The target is recombination endonuclease VII.

Target sequence: MRRLSKTELTGYRKRWQRENPTCPLCKRTMDEDTVVDHDHKTGECRAVVCRWCNAVLGKIENWAGRIGQGIDPIAFLSATAEYLGVDGPRRGVIYPSHKTEDEKRLARNKKARLTRAKAKRAAAET

Starting binder sequence: MSEAEKIFEKGLKEMDARMDEAYEEKKKNGIDNPESIANYMEKLIEATLPLLAAMQEAFEVKEAEQ

Co-folded model of the target and the binder:
Amino acid sequence: MRRLSKTELTGYRKRWQRENPTCPLCKRTMDEDTVVDHDHKTGECRAVVCRWCNAVLGKIENWAGRIGQGIDPIAFLSATAEYLGVDGPRRGVIYPSHKTEDEKRLARNKKARLTRAKAKRAAAET
Amino acid sequence: MSEAEKIFEKGLKEMDARMDEAYEEKKKNGIDNPESIANYMEKLIEATLPLLAAMQEAFEVKEAEQ
């Protein structure tokens, strides 16, 4: 494979992004803050992705590479995405310690009432 | 640094710390031990959701800054 110059890389990024404006990782329309991703083993260029998506991708590859025991990190990540995805299992019940948004909101409202009551008592004591 | 960048960097650092801790625990309990490996995989899955939430928040803030 031929090595790109920095000027060629900039042109490659712009052409790719013009033809493929959606980040293949996050699926958002990309702005100017993008990078050309590459295979760190071979140096081969892949797609243009959001800079943040590229940083996360590198970290995920590293963390999954630490699984070991002959487990293929790409196969594990693929299975995880399928498991967590829209077609993954959904059981219609809430885990005992989980707090819903309504429960979080009620806790915030209760805290606000207590804070106002404390301030009112403090003002009355001056 | 923008507020969006701060949100993203915080989320990434938090997951990195969780995964470093999970890996140190794996090494301590036996790096090739099947139970240690299973625990590490569980920690990896558990940590992805907070990271994705932080990324979503960072992108939303970035769009609002425009």

All structures here are generated computationally, and the effects on binding are predictions from scoring them, not measurements.

## Candidate 1

Ala58Leu leaves predicted binding essentially unchanged. Either side chain at this site in the binder's second helix rests against target Trp52. Elsewhere, binder Met1 and Glu9 replace Ala4 against that ring, and binder Glu5 loses its salt bridge to target Arg51. The extra bulk brings no net gain, and the starting design remains the parent sequence.

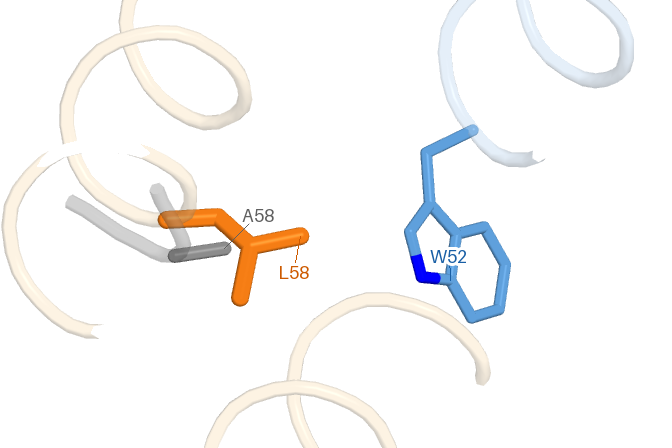
Ala58Leu beside target Trp52, with the old side chain gray, the new one orange and target residues blue. These views use one predicted model apiece and draw its polar contacts as dashes; the discussion ignores those that don't recur across predictions.

## Candidate 2

Tyr23His+Gln66Met is far inferior by the score. In the parent sequence, Tyr23 of the first helix lies against target Arg66, while terminal Gln66 only grazes target Asp31. The variant cannot be placed reliably on the target, and the effects of the two substitutions cannot be separated.

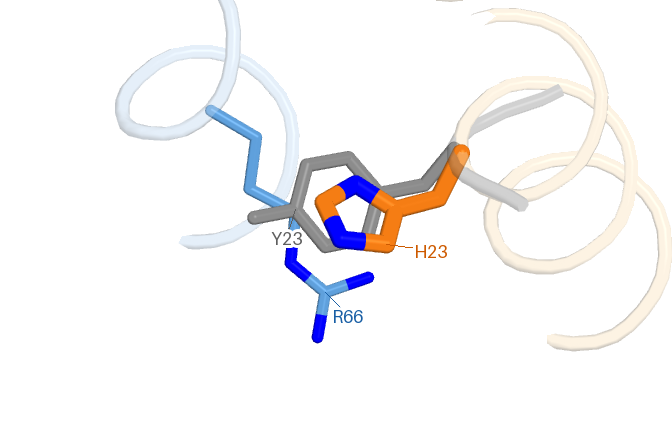
Tyr23His with target Arg66, the variant superimposed on the parent pose.

## Candidate 3

Phe8Met+Ala58Leu is predicted to impair binding. Phe8, in the binder's first helix, spans target Trp52, Ala55 and Val56, whereas methionine reaches only Trp52. Binder Leu12 gains contact with target Trp52 and Ala55, but binder Glu5 loses its hydrogen bond to Trp52. Since Ala58Leu alone is neutral, the likely cause is removal of the broad aromatic ring from this nonpolar patch.

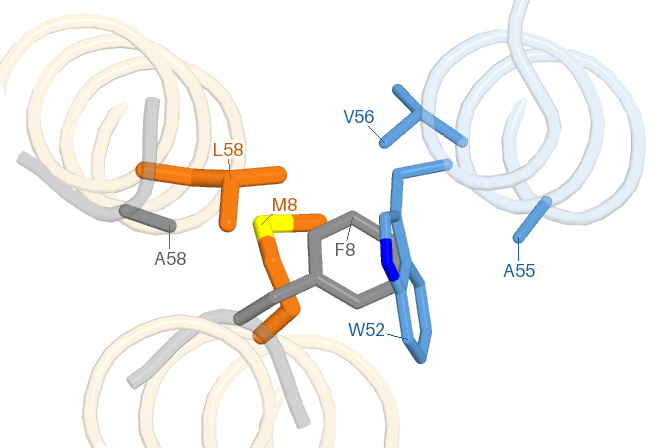
Phe8Met+Ala58Leu with target Trp52, Ala55 and Val56.

## Candidate 4

With Ala58Lys, predicted binding is sharply reduced. The alanine sits against target Trp52, and the lysine variant has no dependable modelled pose. Because leucine is tolerated here, the charge or greater length of lysine is a more plausible cause than added bulk alone.

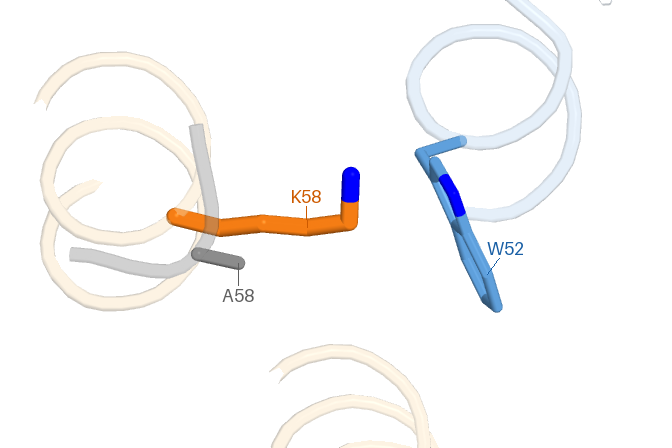
Ala58Lys next to target Trp52.

## Candidate 5

Asp16Arg+Ile45Ser is predicted to impair binding severely. Asp16, in the binder's first helix, forms a salt bridge with target Lys59 and a hydrogen bond with target Trp63. Ile45, in the second, meets target Phe76 and Thr80. The variant's placement is uncertain, and either repulsion between arginine and Lys59 or the loss of nonpolar surface at position 45 could be responsible.

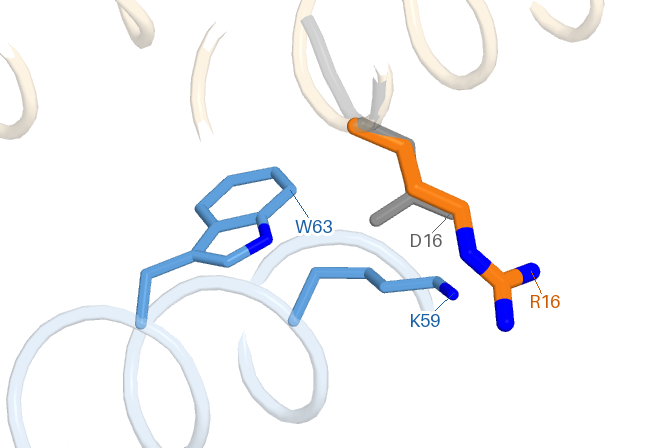
Asp16Arg with target Lys59 and Trp63, overlaid on the parent pose.

## Candidate 6

By the score, Ala4Ile+Phe59Glu is much inferior to the parent sequence. Binder Ala4 originally touches target Trp52, and binder Phe59 nestles among target Arg28, Cys50 and Trp52. No convincing complex emerges for the variant. A carboxylate may be a poor replacement for the phenyl ring, although crowding by isoleucine could also contribute.

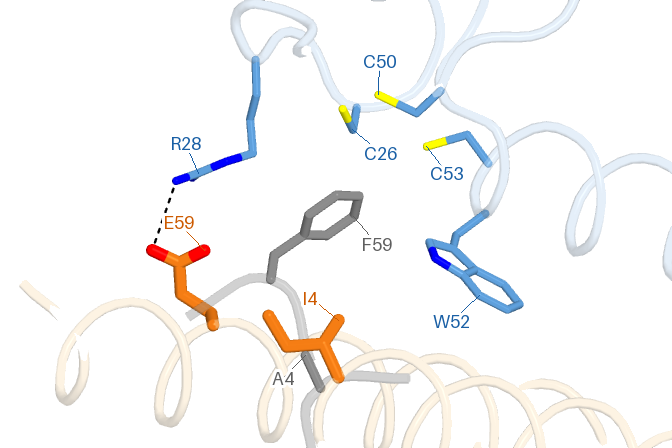
Ala4Ile+Phe59Glu with target Cys26, Arg28, Cys50, Trp52 and Cys53.

## Candidate 7

Tyr23Asn greatly reduces predicted binding. The tyrosine ring offers a flat surface to target Arg66, a pairing that can combine packing with cation–π attraction. A short amide probably cannot reproduce this, though the variant's pose is too uncertain to show its contacts.

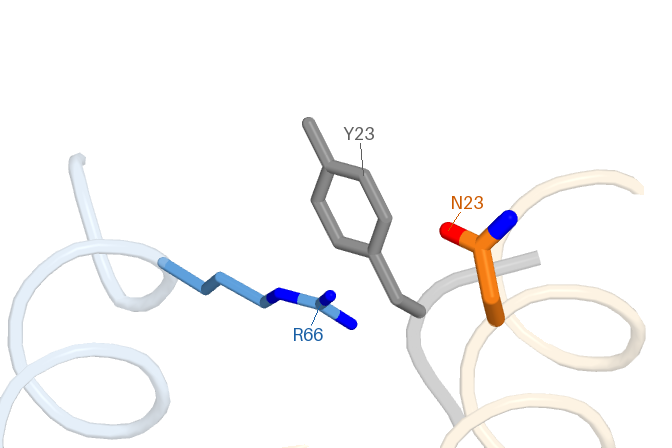
Tyr23Asn near target Arg66.

## Candidate 8

Lys62Glu is about equal to the parent sequence by the score and is not retained. Near the end of the binder's second helix, a salt bridge to target Asp31 gives way to neighbouring negative charges, and contact with target Trp52 is lost. New contacts, including binder Thr48 with target Ile60, may compensate, or this peripheral salt bridge may contribute little.

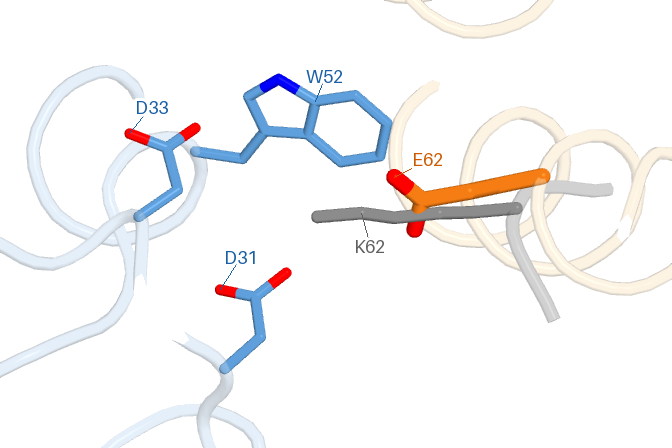
Lys62Glu with target Asp31, Asp33 and Trp52.

## Candidate 9

Predicted binding is strongly reduced for Glu5Tyr+Asp16Asn. Binder Tyr5 still touches target Trp52, but lacks the glutamate's hydrogen bond to it and the salt bridge to target Arg51. Binder Asn16 keeps its packing and the hydrogen bond to target Trp63, but cannot form the salt bridge with target Lys59. Charge pairing along the first helix thus appears important, although the share of each substitution is unknown.

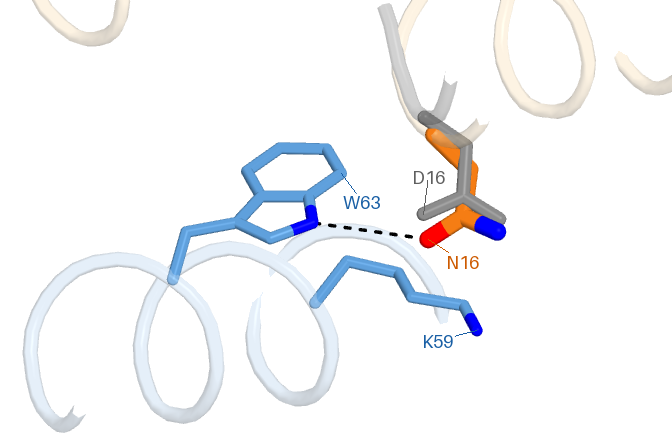
Asp16Asn with target Lys59 and Trp63.

## Candidate 10

Tyr23Lys is far inferior by the score. It replaces the ring beside target Arg66 with a flexible, positively charged chain, and the binding mode becomes unresolved. Repulsion may play a part, but neutral asparagine also fares badly, as does the variant containing histidine. Loss of the large tyrosine ring is the simplest shared explanation.

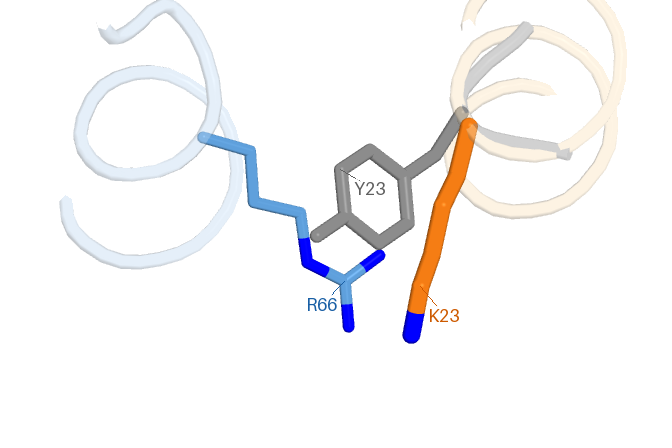
Tyr23Lys with target Arg66, the variant aligned to the parent pose.

## Candidate 11

Met41Gln is predicted to improve binding. In the binder's second helix, methionine contacts target Ile67, Ile71 and Phe76, and glutamine keeps Ile67 and Phe76. A polar side chain of similar length appears to fit here, but no new hydrogen bond is seen and the contacts do not explain the gain. This candidate becomes the parent sequence.

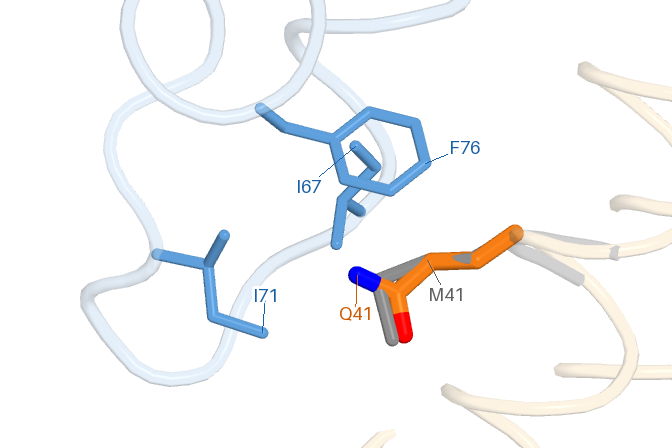
Met41Gln with target Ile67, Ile71 and Phe76.

## Candidate 12

Asp16Asn, made alone in the new parent sequence, is predicted to impair binding greatly. The variant has no well-defined placement on the target. Asparagine preserves the size of aspartate and can still form hydrogen bonds, which points to the charge pairing with target Lys59 as the important feature.

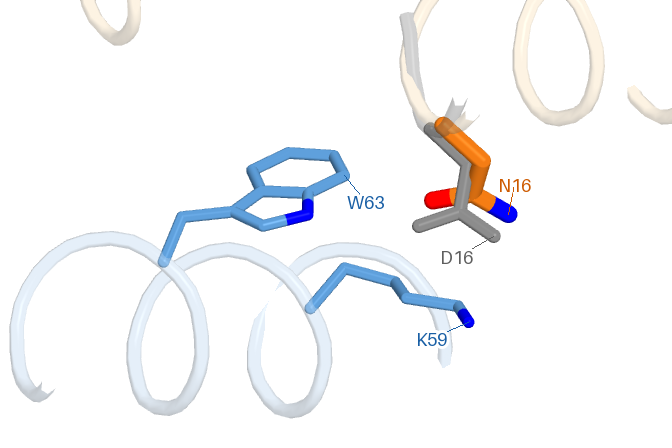
Asp16Asn with target Lys59 and Trp63, superimposed on the parent pose.

## Candidate 13

Ala4Pro+Gln56Gly is superior by the score. Like alanine, proline leans on target Trp52, and it sits near the start of the binder's first helix, where its rigid ring is generally well tolerated. In the second helix, glycine gives up the hydrogen bond from Gln56 to target Arg28 and makes no lasting contact. These contacts offer no clear reason for the gain, and neither substitution can be credited alone. Both join Gln41 in the parent sequence.

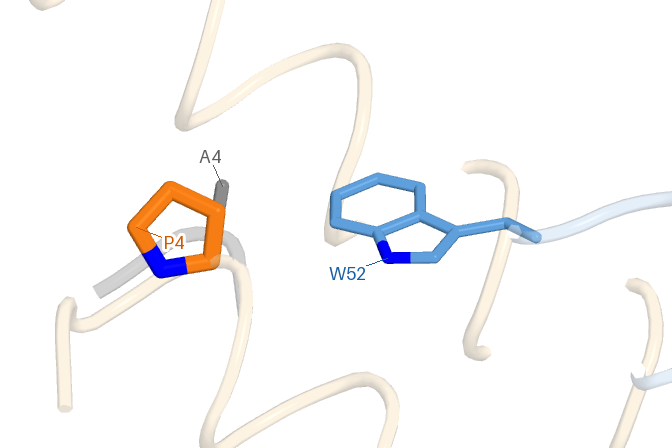
Ala4Pro beside target Trp52.

## Candidate 14

With Lys26Met, predicted binding is reduced. Lys26, late in the binder's first helix, donates hydrogen bonds to the backbone of target Arg66 and Ile67 at the end of a target helix. Methionine has similar reach but no side-chain donor, and only brushes Arg66. A new backbone hydrogen bond between binder Met19 and target Arg66 apparently does not make up the loss.

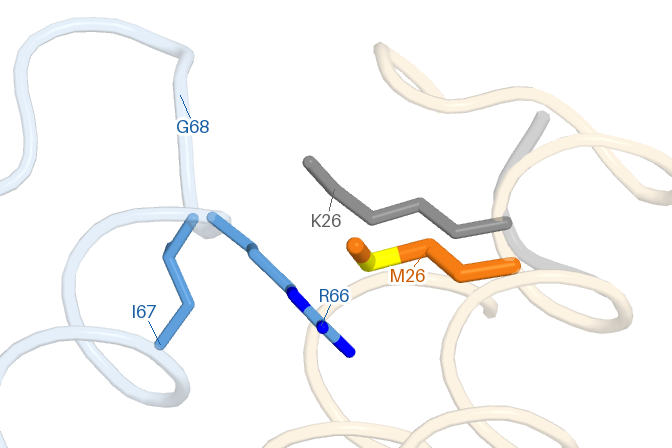
Lys26Met with target Arg66, Ile67 and Gly68.

## Candidate 15

Met15Phe+Lys26Met is inferior to the parent sequence by the score. In the binder's first helix, Phe15 settles against target Lys59 and Trp63, which Met15 hardly reaches in the current parent. Binder Met26 again lacks the lysine's hydrogen bonds, and the added aromatic contact does not appear to offset their absence.

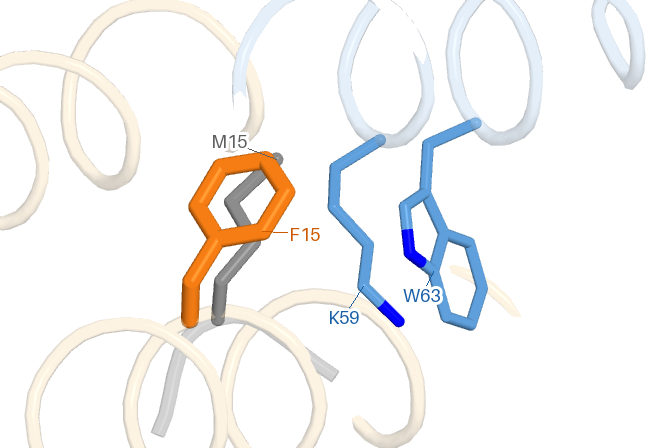
Met15Phe with target Lys59 and Trp63.

## Candidate 16

Asp16Phe reduces predicted binding by a wide margin. Phenylalanine can supply neither the salt bridge to target Lys59 nor the hydrogen bond to target Trp63, and no reliable complex is modelled. As with the arginine and asparagine variants, the result is consistent with a need for negative charge here.

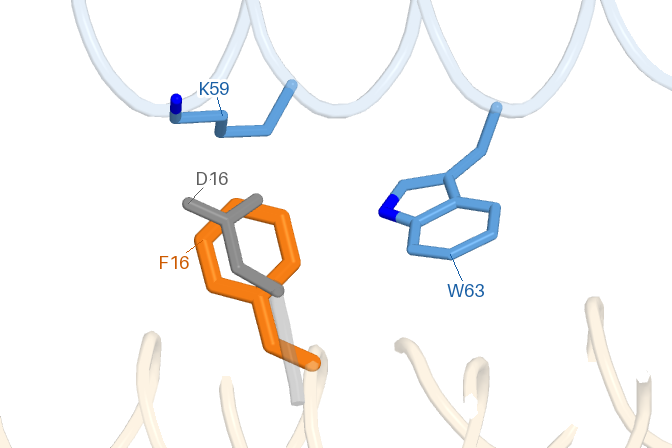
Asp16Phe with target Lys59 and Trp63.

## Candidate 17

Lys6Arg+Met15Phe leaves predicted binding about the same, and the parent sequence is kept. Neither residue at binder position 6 engages the target steadily. Binder Phe15 again meets target Lys59 and Trp63, but binder Leu12 loses contact with Lys59 and binder Leu44 with Trp63. The packing may therefore be redistributed without being strengthened.

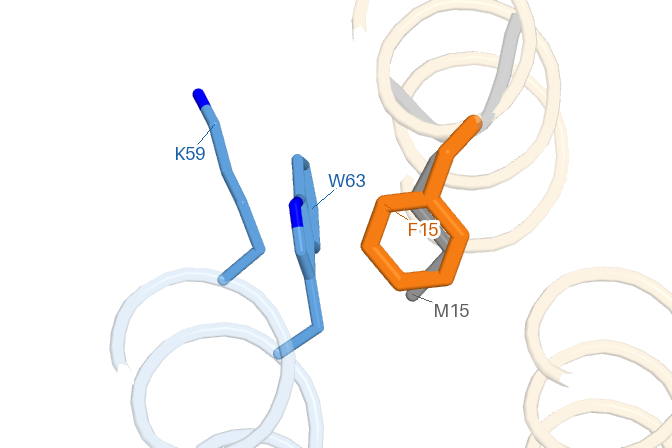
Met15Phe alongside target Lys59 and Trp63.

## Final design and target preferences

The best design is candidate 13, which carries Ala4Pro+Met41Gln+Gln56Gly. It is far superior to the starting design by the score, and its interface is modelled with confidence.

Final binder sequence: MSEPEKIFEKGLKEMDARMDEAYEEKKKNGIDNPESIANYQEKLIEATLPLLAAMGEAFEVKEAEQ

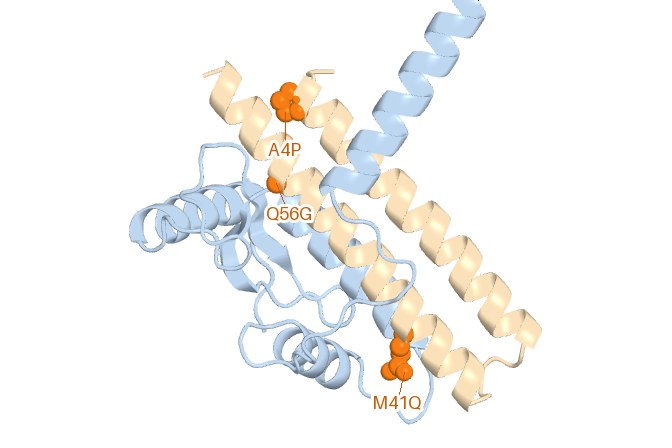
The final complex, with the target pale blue, the binder pale orange and side chains that differ from the start as orange spheres.

The predictions favor a binder whose two helices combine nonpolar packing with well-placed polar groups. The clearest preferences are a negative charge at binder position 16, facing target Lys59 and Trp63; tyrosine at 23, against target Arg66; and a long hydrogen-bond donor such as lysine at 26, reaching the backbone of target Arg66 and Ile67. Paired substitutions give less direct support for binder Phe8 and Phe59 around target Trp52, binder Glu5 opposite target Arg51, and binder Ile45 on target Phe76. Binder Tyr40 and Leu44 also cover target Trp63 and Ile67, but are untested.

Glutamine is favored over methionine at binder position 41, and Pro4 and Gly56 are favored as a pair. Leucine at 58, glutamate at 62 and the variants with phenylalanine at 15 offer no predicted advantage. The predictions argue against removing the charge at 16, replacing the ring at 23, losing the donor at 26, or placing lysine at 58 beside target Trp52.